The target is a transcriptional repressor from Clostridia, possibly a single domain of it.

Target sequence: MWSSEDMIQELRNRGKRITKQRKIMVDVIAAKRTGDFKEIYYEISKKDPAIGQATVYRMLLTLEEIGAIQRIQGYVVNDNYSCISA

Starting minibinder: GPRDESYERLKRRTLRLARRLVKVKRRKRGEPEDEDDDPEIDRAANRFFDALVELGDRYAELIGDYSNFDDWLMEEGERTIRRAERAL

Folding the sequences together gives this model.
């Protein structure tokens, strides 16, 4: 199961700088486990209102690309910890 | 389908912003920096995605259904970028 720390480590392994905003987004996504875009954006915006919708959307795309989440009717954190090759 | 004049205006604006993003990315091709950390690319990407989300909100409003918003956003975003690339 992908934890927030697992997501952060994989983002670093792929050359992504971990900003405070990126950490907030990952922490919320990992804690929530499931939700659609608007639900995820709402929870993130409560933590940091300066994080825009496009910034959240780009994080979701990145997490999907690395295999940490998958899109069904929204996003879910995968149960099996396994990285997709870039 | 769900056509109206405001939706079409938003769609054209979204395409214009996609073209700007593609141009910025092409100009910076070959640079070693992570695109997400490049402030010019980041600004162009945010403007495009903001417009795309606004377009998606209008689409969902017109059809009265938000259940496929995330799929639509992905698909329309990809389609718009491809269209922008062909136009350059």
């Amino acid at each position: 199961m992908w934890s927030s720390e697992d997501m952060i480590q994989e983002l670093r392994n792929r050359g992504k700088r971990i900003t405070k905003q990126r950490k907030i987004m990952v922490d919320v996504i990992a804690a929530k486990r499931t939700g659609d875009f608007k639900e995820i954006y709402y929870e993130i915006s409560k933590k940091d209102p300066a994080i825009g919708q496009a910034t959240v959307y780009r994080m979701l795309l990145t997490l999907e690309e690395i295999g940490a989440i998958q899109r069904i009717q929204g996003y879910v954190v995968n149960d099996n910890y396994s990285c997709i090759s870039a | 389908g769900p056509r109206d004049e405001s939706y079409e205006r938003l769609k054209r604006r979204t395409l214009r912003l996609a073209r700007r993003l593609v141009k910025v990315k092409r100009r910076k091709r070959g640079e070693p920096e992570d695109e997400d950390d490049d402030p010019e690319i980041d600004r162009a990407a945010n403007r495009f995605f903001d417009a795309l989300v606004e377009l998606g909100d209008r689409y969902a409003e017109l059809i009265g259904d938000y259940s496929n918003f995330d799929d639509w956003l992905m698909e329309e975003g990809e389609r718009t970028i491809r269209r922008a690339e062909r136009a350059l």

Every structure and outcome here is a computed prediction, untested by experiment.

## Variant 1: F49Q/D50L/M74Y

Problem: Binder Phe49 packs against target Ala54 and Tyr57, Asp50 grazes Ala54, and Met74 rests on Leu61 and Arg71. What does F49Q/D50L/M74Y do?

Solution: Computed binding goes down, so the starting design remains the parent sequence. The variant has no reliable placement on the target. Losing the aromatic ring at 49 may matter, but the replacements cannot be judged separately.

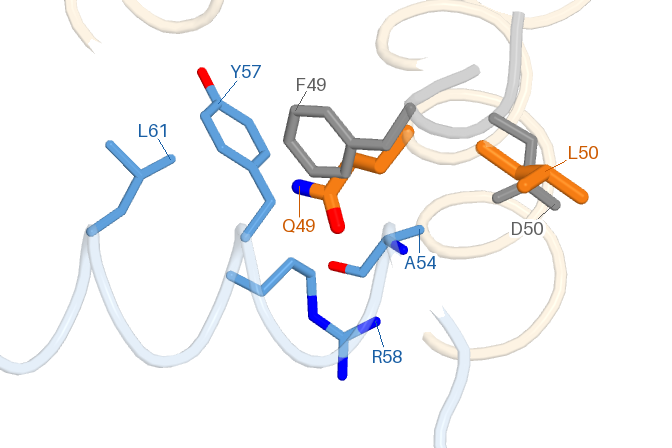
F49Q/D50L near target Ala54, Tyr57, Arg58 and Leu61, with old side chains gray, new ones orange and target residues blue. These views use one predicted model apiece and draw its polar contacts as dashes; a bond that most other predictions lack is treated as absent in the text.

## Variant 2: E33K

Problem: Glu33, in a binder loop, has no lasting target contact. Does reversing its charge with E33K matter?

Solution: The predicted effect is neutral, and the parent sequence stays. Lys33 also finds no steady partner, which probably explains the tolerance.

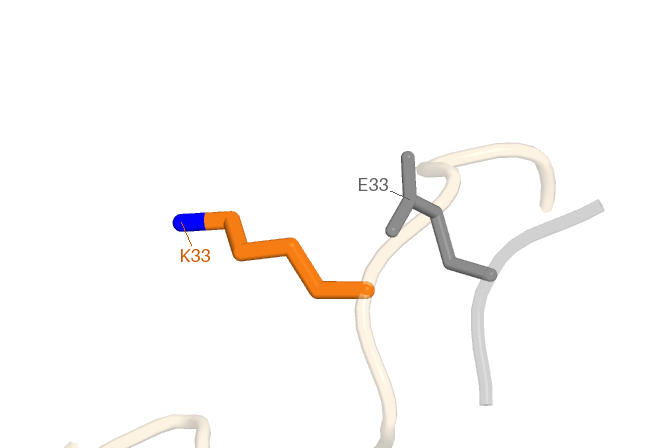
E33K, with no target residue near enough to draw.

## Variant 3: D34W/D37K/D50V

Problem: Binder Asp34 forms a salt bridge with target Lys16, Asp37 pairs with Arg17 and Arg22, and Asp50 brushes Ala54. How does D34W/D37K/D50V fare?

Solution: It ranks worse and is dropped. Its binding mode is uncertain. Removing acids beside a basic patch is a plausible cause, though no single replacement can be blamed.

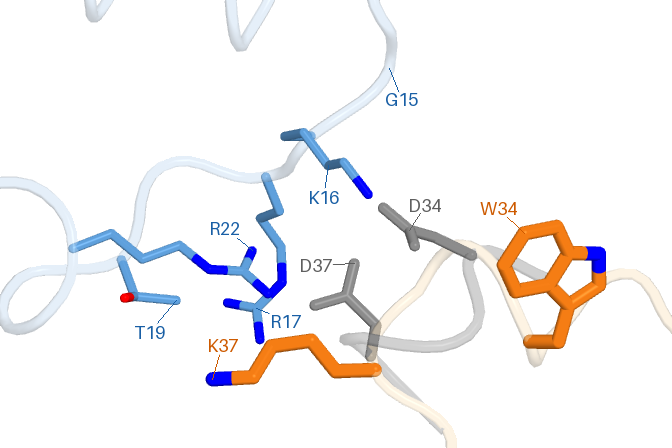
D34W/D37K overlaid on the earlier pose, near target Lys16, Arg17 and Arg22.

## Variant 4: L73F

Problem: Leu73, in binder helix 3, packs against target Tyr57. What happens with the aromatic replacement L73F?

Solution: The variant is a poorer predicted binder, and leucine stays. No dependable complex emerges. The larger, more rigid ring may not fit where leucine does.

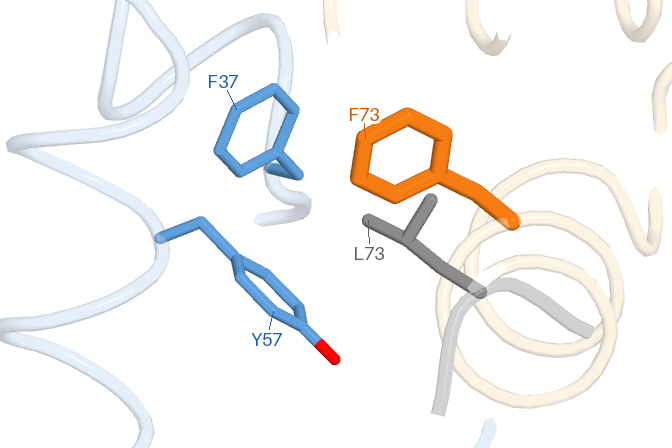
L73F beside target Phe37 and Tyr57.

## Variant 5: D50M

Problem: Asp50, in binder helix 2, makes only glancing contact with target Ala54. What is the effect of D50M alone?

Solution: The predicted effect is negative, so Asp50 stays. The variant cannot be placed with confidence. So light a contact does not explain the loss, although a short polar side chain may suit this spot.

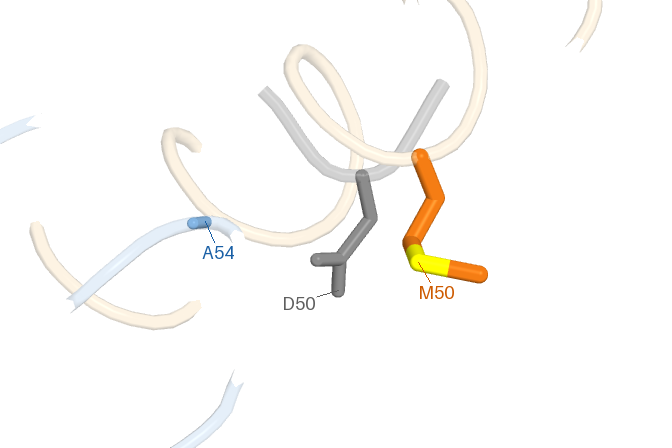
D50M beside target Ala54.

## Variant 6: D70A

Problem: Binder Asp70 packs against target Phe37 and hydrogen bonds to its backbone. Where does D70A rank?

Solution: It ranks worse and is set aside, with its position on the target unresolved. Alanine's methyl group cannot accept a hydrogen bond, so an anchor is probably lost.

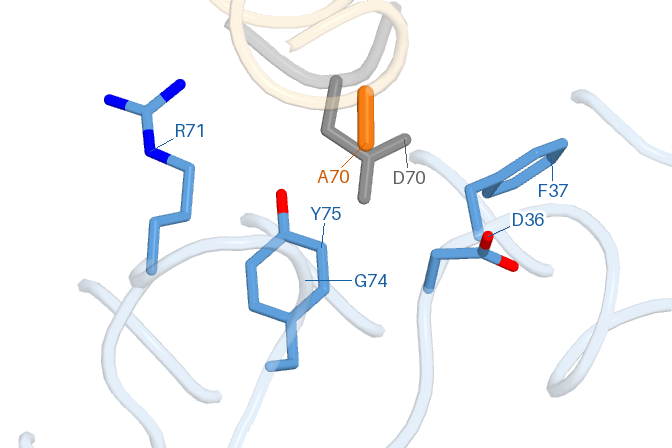
D70A near target Asp36, Phe37 and Arg71.

## Variant 7: D37R

Problem: Binder Asp37 is paired with target Arg17 and Arg22. What follows from D37R?

Solution: Computed binding goes down, and the parent sequence is retained. No trustworthy arrangement is found. A positive charge facing these arginines likely turns attraction into repulsion.

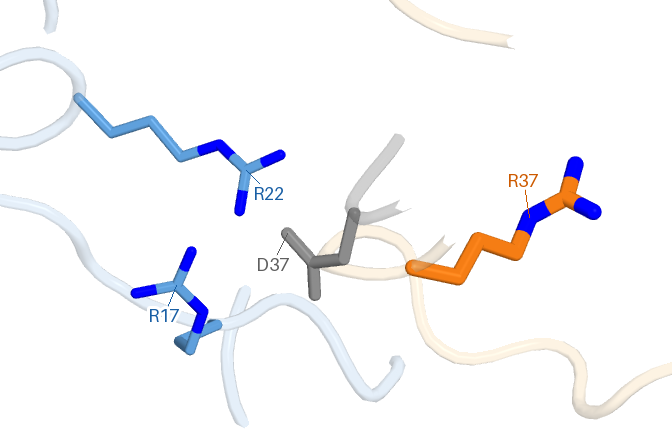
D37R overlaid on the earlier pose, near target Arg17 and Arg22.

## Variant 8: D71T

Problem: Asp71, in binder helix 3, forms a salt bridge with target Arg71. How does the uncharged replacement D71T compare?

Solution: The ranking is about level, and Asp71 stays. Thr71 makes no persistent target contact, which suggests that the salt bridge contributes little.

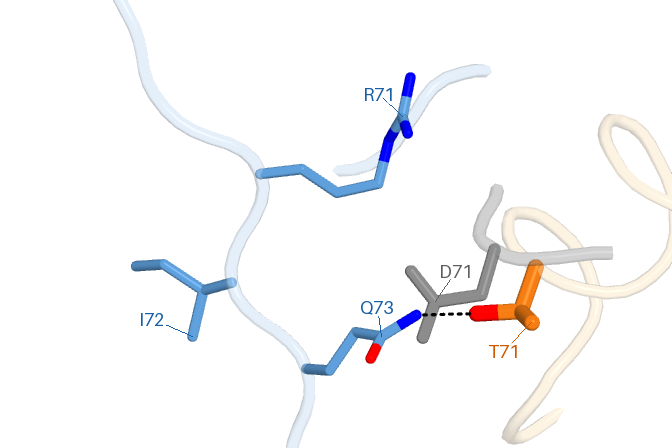
D71T near target Arg71, Ile72 and Gln73.

## Variant 9: F49Y

Problem: Binder Phe49 lies against target Ala54 and Tyr57. What comes of adding a hydroxyl with F49Y?

Solution: Computed binding goes up sharply, and this variant becomes the parent sequence. Tyr49 keeps the old contacts and also reaches target Arg58 and Leu61. Binder Asp50 now packs on Ala54 and hydrogen bonds to its backbone, while Asp37 packs on Arg17. The longer, polar-tipped side chain seems to seat helix 2 more fully, though no hydrogen bond from the hydroxyl itself is evident.

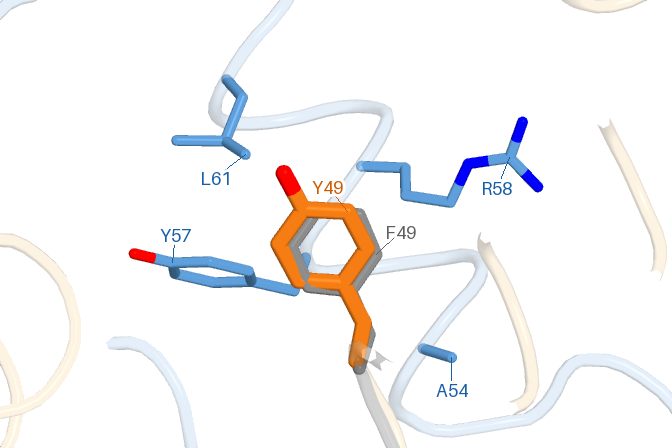
F49Y near target Ala54, Tyr57, Arg58 and Leu61, with the old binder overlaid on the new pose.

## Variant 10: V53I

Problem: Val53, in binder helix 2, packs against target Phe37. How does V53I, one carbon larger, perform?

Solution: It is a better predicted binder and takes over as the parent sequence. Ile53 touches target Gln53 as well as Phe37, and binder Asp34 gains a salt bridge with Arg22. The extra carbon probably fills spare room while preserving the branched, hydrophobic shape.

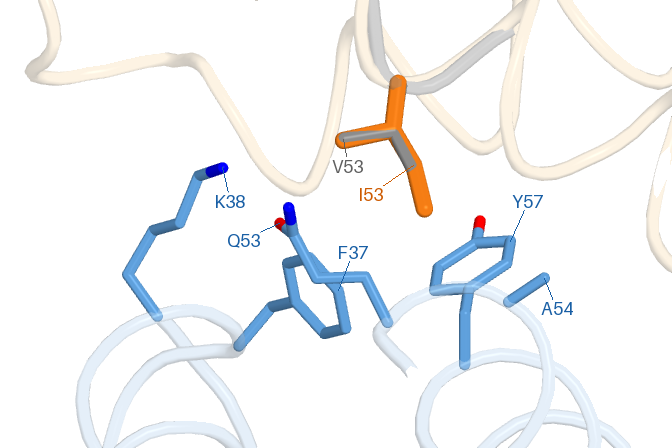
V53I near target Phe37, Gln53 and Tyr57.

## Variant 11: D71E

Problem: Binder Asp71 still pairs with target Arg71. What does lengthening the acid with D71E do?

Solution: Computed binding is little changed, so the replacement is not kept. Glu71 has no stable partner. Binder Asp34 also loses its salt bridge with target Arg22, and the Met74 backbone loses its hydrogen bond to target Tyr57. As with threonine, the pairing at 71 appears dispensable.

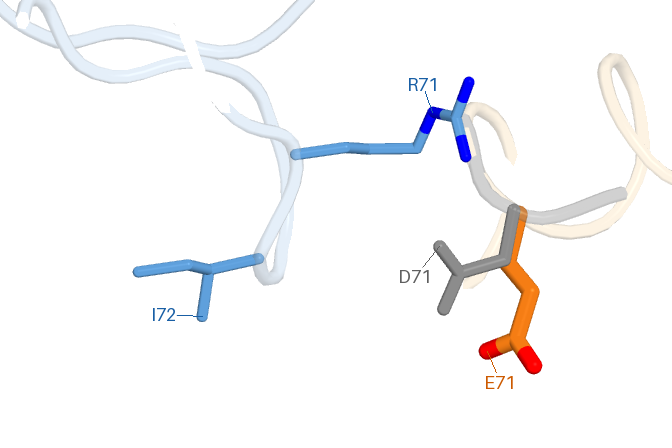
D71E near target Arg71 and Ile72.

## Variant 12: D34V

Problem: Binder Asp34 packs on target Lys16 and forms salt bridges with Lys16 and Arg22. What is the result of D34V?

Solution: The variant ranks about the same, and Asp34 stays. Val34 has no regular target contact, and binder Asp36 loses its salt bridge with Arg58. However, binder Asp37 gains a hydrogen bond to the Arg17 backbone, so the acidic loop may compensate by rearranging.

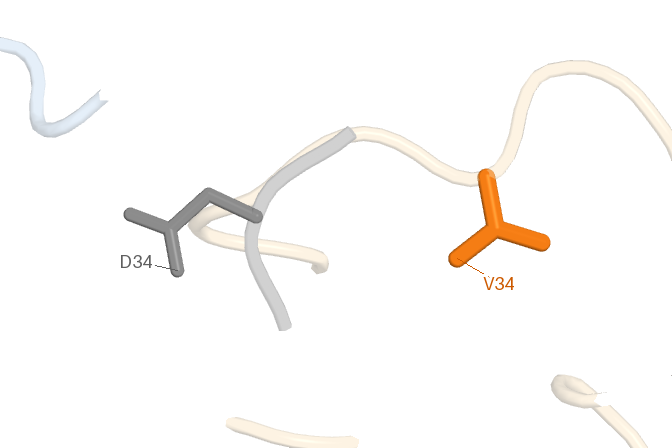
D34V, with the old binder overlaid on the new pose and no target residue near enough to draw.

## Variant 13: D70N

Problem: Binder Asp70 packs against target Asp36 and Phe37 and hydrogen bonds to the Phe37 backbone. How does the amide replacement D70N rank?

Solution: It ranks worse, leaving the parent sequence unchanged. Asn70 keeps the same contacts. Binder Asp34 parts from target Arg22, but that was tolerated in variants 11 and 12, so the contacts do not explain the drop. A charged carboxylate may simply accept the backbone hydrogen bond more strongly.

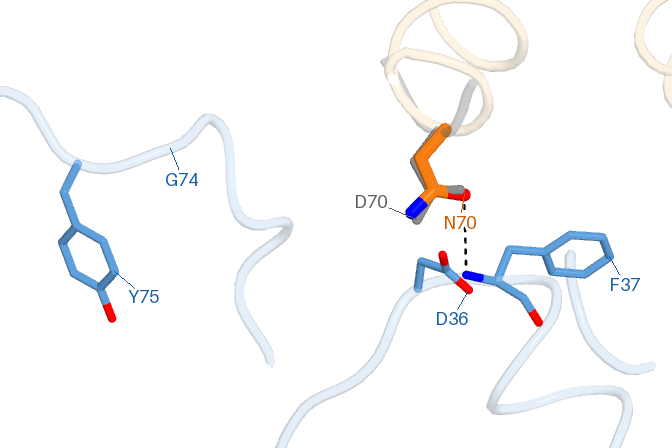
D70N beside target Asp36 and Phe37.

## Variant 14: K25A/D42L/M74A

Problem: Binder Lys25, in helix 1, has no steady target contact. Asp42 holds target Arg58 through a salt bridge and a backbone hydrogen bond. Met74 packs on target Leu61 and Arg71, and its backbone hydrogen bonds to Tyr57. What does K25A/D42L/M74A do?

Solution: The predicted effect is positive, and all three replacements enter the parent sequence. Ala25 stays clear of the target, Leu42 only skims Arg58, and Ala74 touches just Arg71.

The binder loop changes partners. Glu35 pairs with target Arg58, the Glu33 backbone hydrogen bonds to Lys16, and Asp34 bonds to the Arg17 backbone, while Asp37 releases Arg22. This rearrangement may account for the gain, but no replacement can be credited individually.

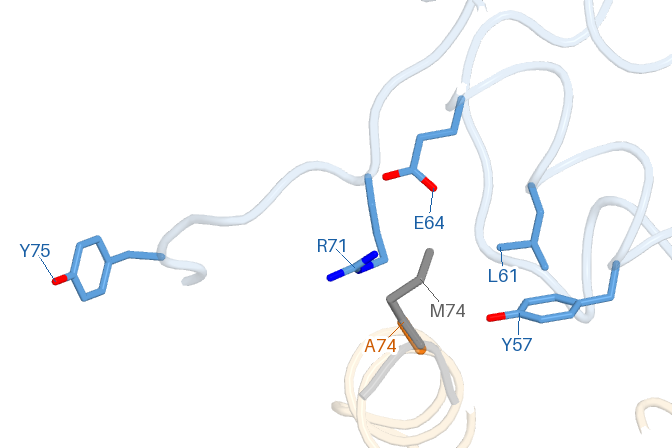
M74A near target Tyr57, Leu61 and Arg71.

## Variant 15: D50F

Problem: Binder Asp50 now packs on target Ala54 and hydrogen bonds to its backbone. What happens with D50F?

Solution: Computed binding goes down, and aspartate is retained. Phe50 hardly reaches Ala54 and cannot make the side-chain hydrogen bond. Together with D50M, this suggests that a larger hydrophobic group is a poor substitute for the short acid.

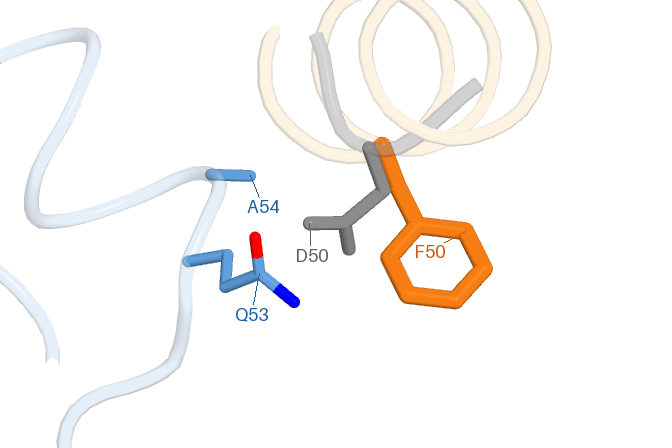
D50F near target Gln53 and Ala54.

## Variant 16: L73F

Problem: Binder Leu73 still rests against target Tyr57. How does L73F fare in the current parent sequence?

Solution: It ranks far worse and is discarded. Again there is no reliable placement. A loss in both backgrounds suggests that the space beside Tyr57 suits leucine's size and shape.

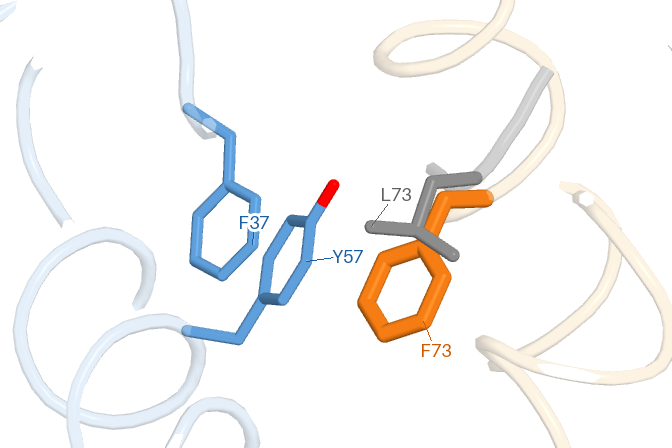
L73F beside target Phe37 and Tyr57.

## Variant 17: E33K

Problem: The backbone of binder Glu33 now hydrogen bonds to target Lys16. What does E33K do in this setting?

Solution: Computed binding holds roughly steady, so Glu33 stays. Lys33 makes the same bond, presumably because a backbone contact depends little on the side chain.

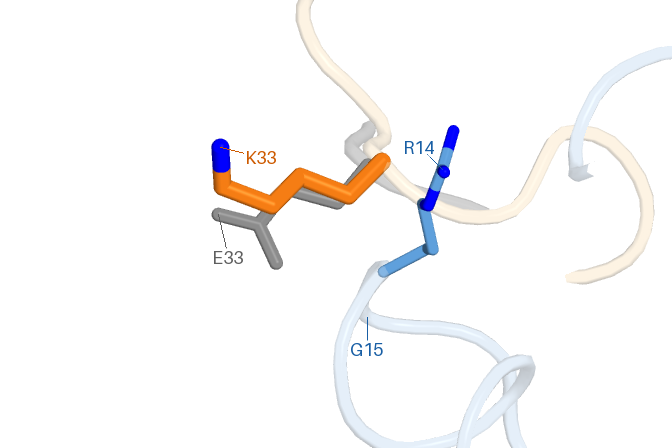
E33K near target Arg14 and Gly15.

## What the predictions favor

The best design is variant 14, which carries K25A/D42L/F49Y/V53I/M74A. It ranks far better than the start, and its modelled interface is confident.

Final sequence: GPRDESYERLKRRTLRLARRLVKVARRKRGEPEDEDDDPEILRAANRFYDALIELGDRYAELIGDYSNFDDWLAEEGERTIRRAERAL

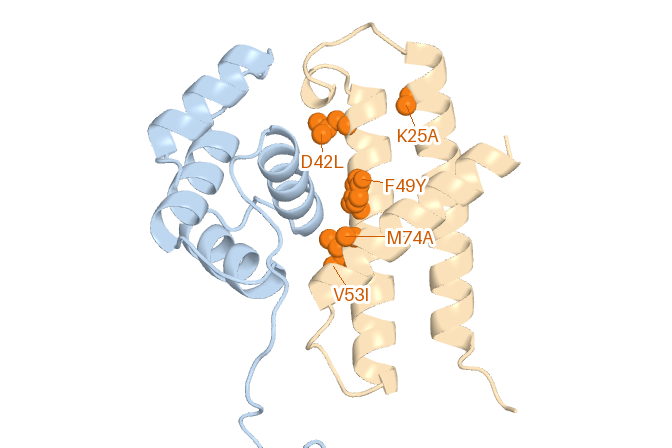
The final complex, with the target pale blue, the binder pale orange and side chains that differ from the start as orange spheres.

The predictions favor closely fitted packing at the center. Binder position 49 does best with tyrosine, spanning target Ala54, Tyr57, Arg58 and Leu61. Position 53 prefers isoleucine to valine against target Phe37 and Gln53, and position 73 prefers leucine to phenylalanine against Tyr57.

They also favor aspartate at binder positions 50 and 70, bonded to the target backbone at Ala54 and Phe37. An acidic binder loop at 34 to 37 complements target Lys16, Arg17, Arg22 and Arg58. Binder Asn46 contacts target Ala54 and Arg58, and Asp57 and Phe69 meet Lys38, though these were never varied. Binder positions 33, 34 and 71 tolerate the single replacements tried.

For predicted binding, the changes to avoid are a positive charge at binder position 37, hydrophobic replacements at 50, loss of the carboxylate at 70 and phenylalanine at 73.